The starting design is a nanobody modelled against PhoP, the alkaline phosphatase synthesis transcriptional regulatory protein from the Terrabacteria group. It sits with its CDR loops across the target's helices and neighbouring loops, while its framework leans on the N-terminal helix. Nothing here has been tested at the bench: structures and effects on binding alike are computed.

Target sequence, possibly a single domain: MEVIARVKAQLRRCSEFNYNEKKHTETIVVGELKLDTNSCVIYKGDKPISITSIEYKLLLLLMGNPKKVFTKKQIFESVWNEPFYGDDNTIMVHISKLRDKIEEDSKNPVYLKTIRGLGYKFESKK

Starting nanobody: QVQLVESGGGLVQPGGSLRLSCAASGFTFSNRWMYWVRQAPGKGPEWLSHMKAFDDSTKYTDSVKGRFTISRDNAKNTLYLQMNSLKPDDTAVYYCVAAIALDTSRGYWGQGTQVTVSS

In silico complex, binder last:
């Protein structure tokens, strides 16, 4: 338990920003996608989409820092909290699965984009 | 093996200053949003300030803006909170939190350090 667990639970209701933004900090919105950090669910429009723990952490990282280009090392160490070995097969598999869930056409992504030679970023389509 | 250890709390008179430190280990420090959160006796927790991962941009709640300054030293894996013009209402346990983004409840938390502002 204890005091820390109780404090954590209460904080989800109080928000990280000023009080006037409290009710909006439980979600991250990019275009038609809404990540609910209370329930760990991604919505496309009003439709909830089931995601794994790794997919949630990927979305949290990417959508929480929109437009930032993340290197594979940054993604891996942030999400898996382990040293990055330079083998990106794990990241590519999860990115592919995530695109299948959130993109209209996973072969032509508009949210979760590859930036060749640099990494990945998340942004709203134009 | 993640650890966050807060220090620098104590008893201080109103108008005084304290500098809190949070020593971090077991994760890539610069890749986490870092937060200061406090909980006063008999009150709910209050988010105070955070520093984003990667670019170190900062935000503050209105009640501490202008009085508190968050900063970090990535070479020392240490987060700081400089607290000036302290008031009795600032009396609380202060927690350091490391999170991927705004989801502090699933982040790493320190044990807290007590700050008491009293004449």
């Amino acid at each position: 338990m204890e005091v820390i667990a109780r404090v954590k639970a209460q904080l989800r209701r109080c928000s990280e920003f000023n009080y006037n933004e409290k009710k909006h900090t439980e979600t991250i919105v990019v275009g038609e996608l809404k990540l609910d950090t209370n329930s760990c669910v991604i919505y496309k429009g009003d439709k909830p989409i089931s995601i794994t723990s790794i997919e949630y952490k990927l979305l949290l990282l990417l959508m929480g820092n929109p437009k930032k280009v993340f290197t594979k090392k940054q993604i891996f160490e942030s999400v898996w909290n382990e040293p990055f070995y330079g083998d990106d097969n794990t990241i590519m598999v999860h990115i592919s699965k995530l695109r299948d869930k959130i993109e209209e056409d996973s072969k032509n992504p508009v949210y979760l984009k590859t930036i060749r030679g640099l990494g990945y970023k998340f942004e709203s389509k134009k | 093996q993640v650890q966050l250890v807060e220090s620098g709390g104590g008893l201080v008179q109103p108008g005084g200053s304290l500098r809190l430190s949070c020593a971090a280990s077991g994760f890539t420090f610069s890749n986490r949003w870092m937060y200061w959160v406090r909980q006063a006796p008999g009150k709910g927790p209050e988010w105070l300030s955070h520093m984003k991962a990667f670019d170190d941009s900062t935000k503050y709640t209105d009640s501490v803006k202008g009085r508190f300054t968050i900063s970090r030293d990535n070479a020392k894996n240490t987060l700081y909170l400089q607290m000036n013009s302290l008031k009795p209402d600032d009396t609380a346990v202060y927690y350091c939190v490391a999170a991927i983004a705004l989801d502090t409840s699933r982040g790493y938390w320190g044990q807290g350090t007590q700050v008491t502002v009293s004449s």

Residues are numbered sequentially along each chain, without an antibody numbering scheme. In CDR3, Ile100 and Ala101 rest on the target's Leu60, and Asp103 hydrogen-bonds to its Tyr56. CDR1 reaches the target's Glu77, Ser78 and Asn81. Every mutation is in the nanobody, and each variant is compared with the working design, the best so far.

## Tyr35 to Lys, Leu102 to Arg

What does changing Tyr35 to Lys and Leu102 to Arg do to binding? It is predicted to impair it badly. Tyr35 in CDR1 has no steady contact, while Leu102 in CDR3 lies against the target's Ile28 and Thr37. The variant cannot be placed reliably. Arginine may suit that largely nonpolar spot poorly, though the lysine could also be responsible.

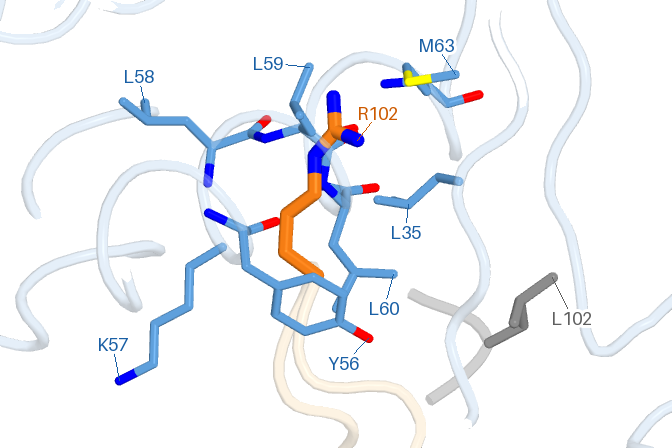
Leu102 to Arg, overlaid on the earlier pose near the target's Tyr56, Lys57 and Leu60, with the old side chain gray, the new one orange and target residues blue. Dashes in these pictures mark polar contacts in a single prediction; the text follows the consensus of the predictions, so the two can differ.

## Asn31 to Asp, Thr104 to Asp

Should Asn31 to Asp with Thr104 to Asp be avoided? Yes, predicted binding drops sharply. Asn31 only grazes the target's Gln74, Glu77 and Ser78, and Thr104 brushes its Leu11. With both aspartates, no dependable pose emerges. One might be repelled by Glu77, or the other may sit uneasily beside a leucine.

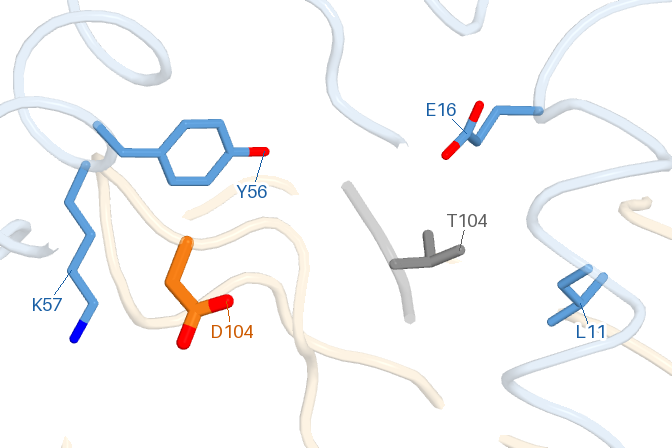
Thr104 to Asp, overlaid on the earlier pose near the target's Leu11, Glu16 and Lys57.

## Ile100 to Leu, Thr104 to Glu

Is Ile100 to Leu with Thr104 to Glu an improvement? No, it is predicted to be a large step backward. Ile100 nestles against the target's Lys57, Leu60 and Leu61, whereas Thr104 is peripheral. The variant's placement is uncertain. Leucine moves the side chain's branch point and glutamate adds a charge, and either could be the trouble.

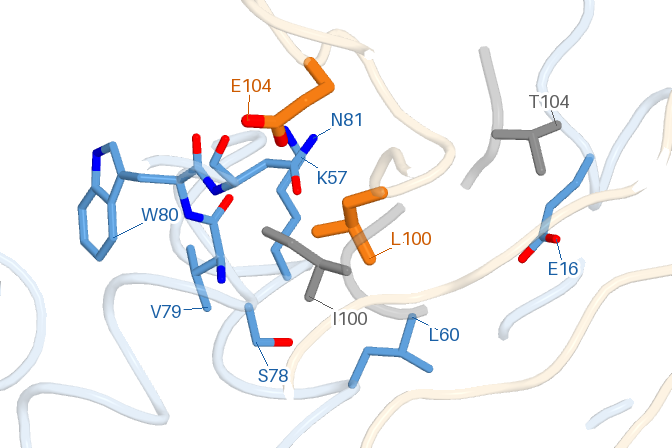
Ile100 to Leu and Thr104 to Glu, with the target's Glu16, Lys57 and Leu60.

## Ala101 to Lys

Is binding lost with Ala101 to Lys? Yes, the prediction is a steep decline. Alanine's methyl group touches the target's Leu60, and with lysine the nanobody finds no convincing position. A long, charged side chain probably fits poorly where a small nonpolar one meets the helix.

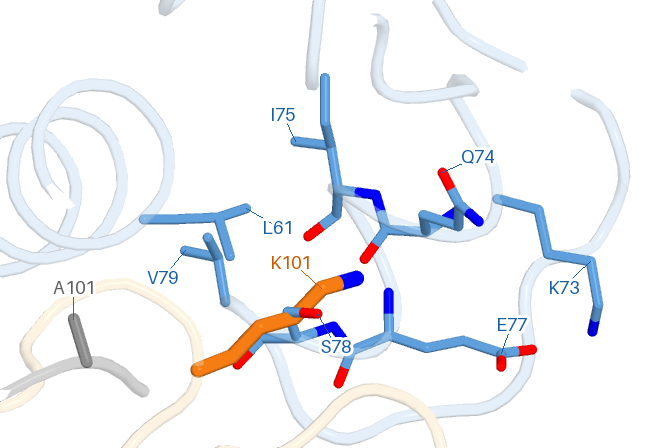
Ala101 to Lys, overlaid on the earlier pose near the target's Leu61, Gln74 and Ser78.

## Arg106 to Leu

How does Arg106 to Leu affect binding? It is expected to weaken it greatly. This CDR3 arginine hydrogen-bonds to the target's backbone at Thr37 and Asn38 and lies along Cys40. Leucine's side chain cannot donate hydrogen bonds, which may explain why the variant has no clear pose.

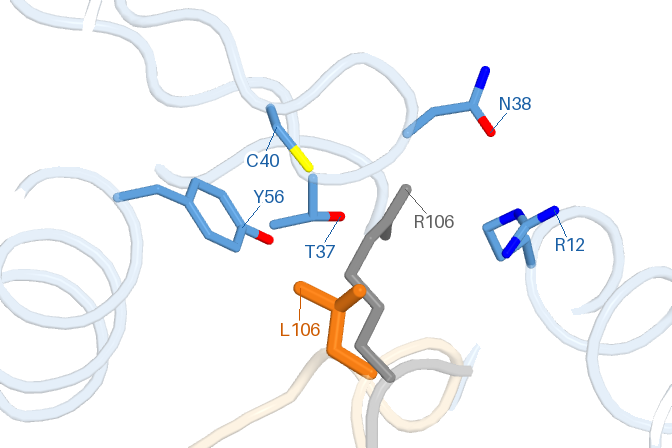
Arg106 to Leu, overlaid on the earlier pose near the target's Thr37, Asn38 and Cys40.

## Ile100 to Val

Is Ile100 to Val one to avoid? Yes, modelled binding falls a long way, and the pose becomes unreliable. Valine keeps isoleucine's branching but is one carbon smaller. The patch formed by the target's Lys57, Leu60 and Leu61 seems to need that extra reach.

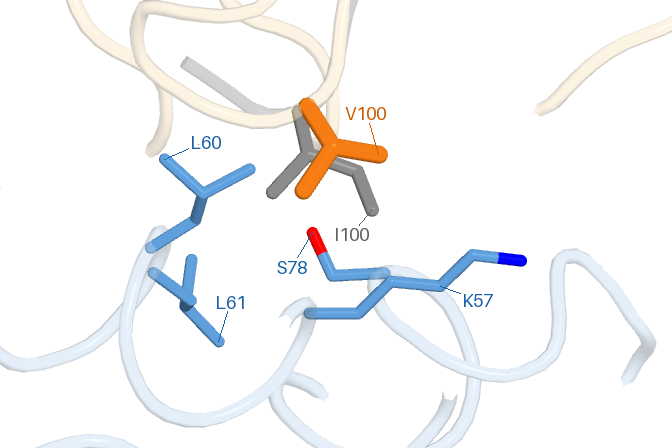
Ile100 to Val, with the target's Lys57, Leu60 and Leu61.

## His50 to Val, Gly107 to Phe

Does His50 to Val with Gly107 to Phe beat the working design? No, it is predicted to be far worse. His50 in CDR2 has no lasting contact, and Gly107 only skims the target's Lys8, so contacts do not explain why the variant lacks a settled pose. Replacing a flexible glycine might reshape CDR3, but that is conjecture.

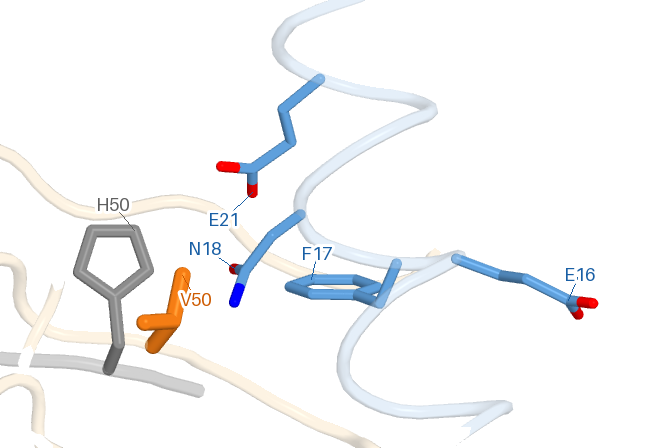
His50 to Val, with the target's Glu16, Phe17 and Asn18.

## Phe54 to Leu

Does Phe54 to Leu cost any binding? Yes, a great deal in the prediction. This CDR2 ring sits among the target's Leu61, Lys68, Phe70 and Gln74. Leucine is also hydrophobic, yet yields no trustworthy pose, suggesting that the ring's size and flat shape matter.

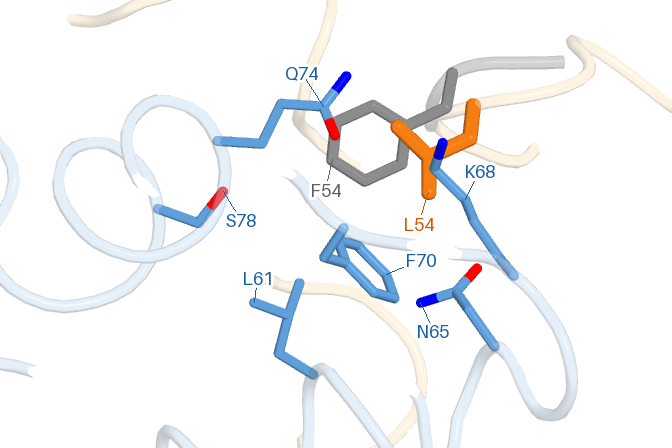
Phe54 to Leu, overlaid on the earlier pose near the target's Leu61, Lys68, Phe70 and Gln74.

## Phe54 to Tyr

What does Phe54 to Tyr do to binding? It is predicted to harm it severely. Tyrosine keeps the ring, but again the nanobody cannot be placed with confidence. The site beside the target's Leu61 and Phe70 may lack room or a partner for the hydroxyl. Together with the leucine result, this points to a close fit for phenylalanine.

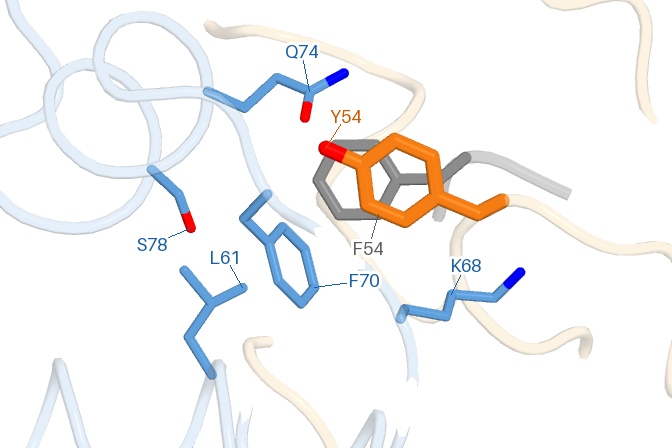
Phe54 to Tyr, with the target's Leu61, Lys68, Phe70 and Gln74.

## Asn31 to Tyr, Leu102 to Phe

Should we steer clear of Asn31 to Tyr with Leu102 to Phe? No, the pair boosts predicted binding. Where asparagine made only glancing contact, Tyr31 lies against the target's Gln74 and Glu77. Phe102 keeps leucine's contacts with Ile28 and Thr37 and adds Ser15. Elsewhere, the nanobody's Tyr35 meets the target's Phe17, and its Trp47 meets Cys14.

The larger side chains plausibly cover more surface, though neither can be credited alone. Both mutations pass into the working design.

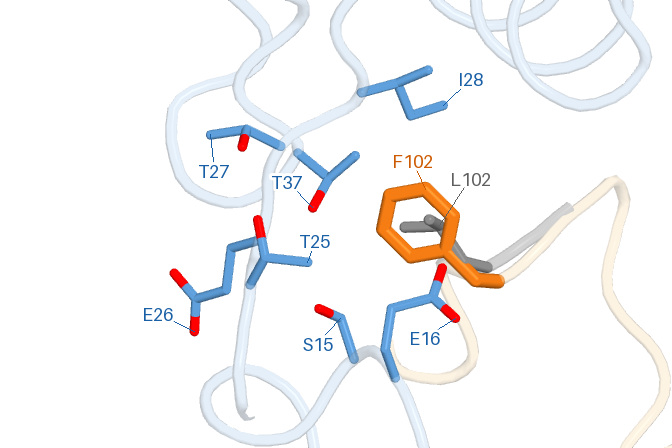
Leu102 to Phe, with the target's Ser15, Ile28 and Thr37.

## Tyr31 to Thr, Phe102 to Leu

Is Tyr31 to Thr with Phe102 to Leu a step forward? No, it is a large predicted setback. Thr31 touches the target's Ser78 instead of Gln74 and Glu77, and Leu102 retains only Ile28. The nanobody's Gly26 loses its backbone hydrogen bond to the target's Asn81, and the new Tyr35 and Trp47 contacts vanish. Shrinking both side chains appears to loosen the wider interface, so Tyr31 and Phe102 stay.

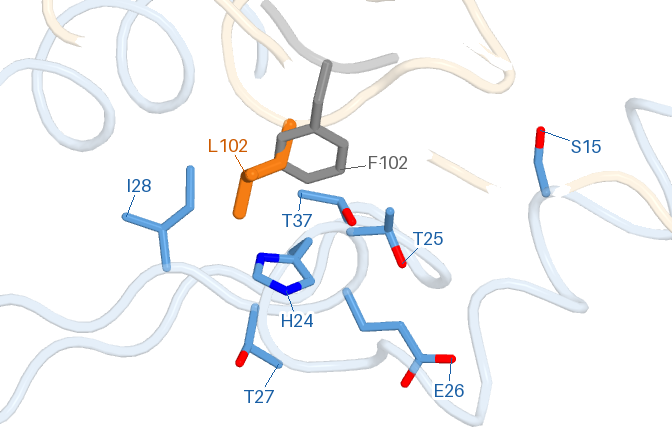
Phe102 to Leu, with the target's Ser15, Ile28 and Thr37.

## Ile100 to Asp

Is binding lost with Ile100 to Asp? Yes, computed binding declines heavily, and no credible pose remains. Although the target's Lys57 could offer an opposite charge, isoleucine also covers Leu60 and Leu61. As with valine, the likely problem is lost nonpolar contact, here compounded by a charge beside the leucines.

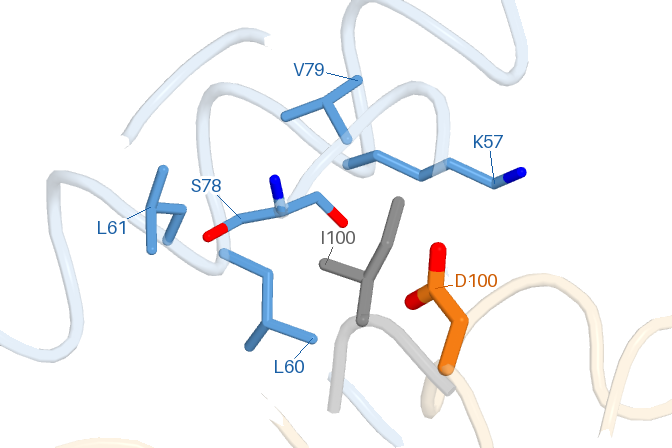
Ile100 to Asp, with the target's Lys57, Leu60 and Leu61.

## Arg32 to Tyr, Ser105 to Asp

What happens to binding with Arg32 to Tyr and Ser105 to Asp? It is predicted to suffer greatly. Arg32 in CDR1 rests on the target's Ser78 and hydrogen-bonds to its backbone, while Ser105 in CDR3 touches the target's Arg12. The variant's position is unresolved. Losing the arginine's hydrogen bond is a plausible cause, but the aspartate cannot be ruled out.

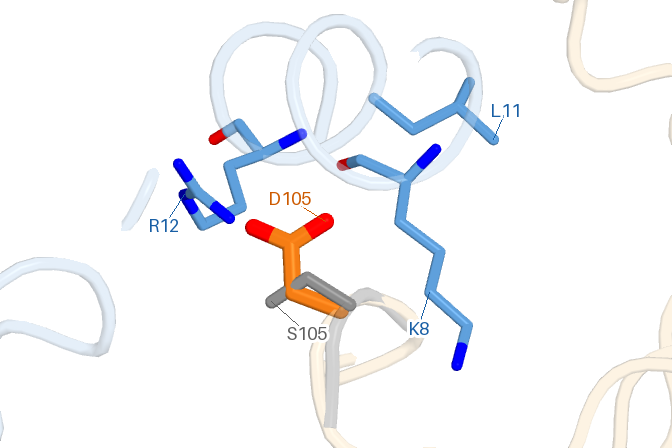
Ser105 to Asp, overlaid on the earlier pose near the target's Lys8, Leu11 and Arg12.

## Ser105 to Glu

Should Ser105 to Glu be avoided? Not necessarily; its predicted effect is about neutral. Glutamate keeps serine's contact with the target's Arg12 and adds a salt bridge to it. However, the nanobody's Arg106 loses its hydrogen bond to the target's Asn38 backbone, and the Tyr35 contact with Phe17 and Trp47 contact with Cys14 disappear. Gains and losses may cancel, and the working design keeps Ser105.

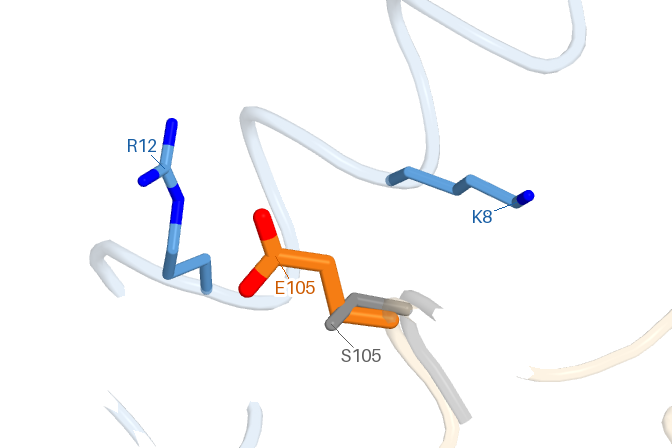
Ser105 to Glu, with the target's Lys8 and Arg12.

## Phe102 to Ile

Does Phe102 to Ile improve on the working design? Yes, it is a predicted improvement. Isoleucine gives up the target's Ser15, keeps Ile28 and Thr37, and gains Glu26 and Thr27. Its compact, branched shape may fit this strand and its adjoining loop better than a ring does. The nanobody's Tyr35 loses the target's Phe17, and Trp47 loses Cys14 and Ser15, so those contacts seem dispensable. Ile102 is kept.

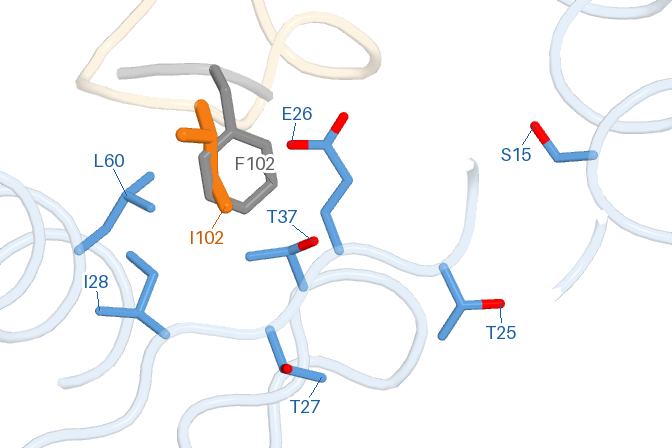
Phe102 to Ile, with the target's Glu26, Thr27, Ile28 and Thr37.

## What this target wants

The best design overall differs from the start by Asn31 to Tyr and Leu102 to Ile. It is predicted to bind far better, with moderate confidence in the modelled interface.

Final nanobody: QVQLVESGGGLVQPGGSLRLSCAASGFTFSYRWMYWVRQAPGKGPEWLSHMKAFDDSTKYTDSVKGRFTISRDNAKNTLYLQMNSLKPDDTAVYYCVAAIAIDTSRGYWGQGTQVTVSS

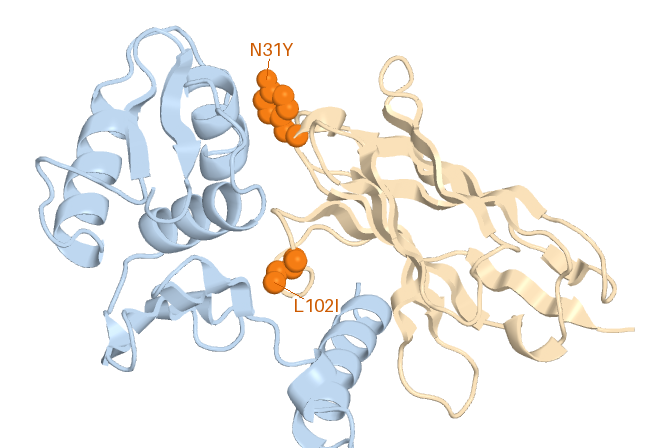
The final complex, with the target pale blue, the nanobody pale orange and the side chains changed from the start as orange spheres.

The predictions favor closely fitted nonpolar side chains on the nanobody: Ile100 against the target's Lys57, Leu60 and Leu61, a small Ala101 on Leu60, and Phe54 beside Phe70. At position 102 they prefer isoleucine to phenylalanine, lying along the target's Glu26 to Ile28. Tyr31 covers the target's Gln74 and Glu77, though its benefit is never tested alone.

Around these, the predictions favor keeping Arg106, which hydrogen-bonds to the target's Thr37 backbone, and less certainly Arg32, which does the same at Ser78. The nanobody's Gly26, Thr28, Gln39, Asp103 and Tyr108 also retain their hydrogen bonds, but are never varied.

The models argue against charges at positions 100 and 101, and against even conservative swaps such as valine at 100 or tyrosine at 54. An added salt bridge at 105 brings no predicted gain, so a new contact is best judged alongside what the rest of the interface gives up.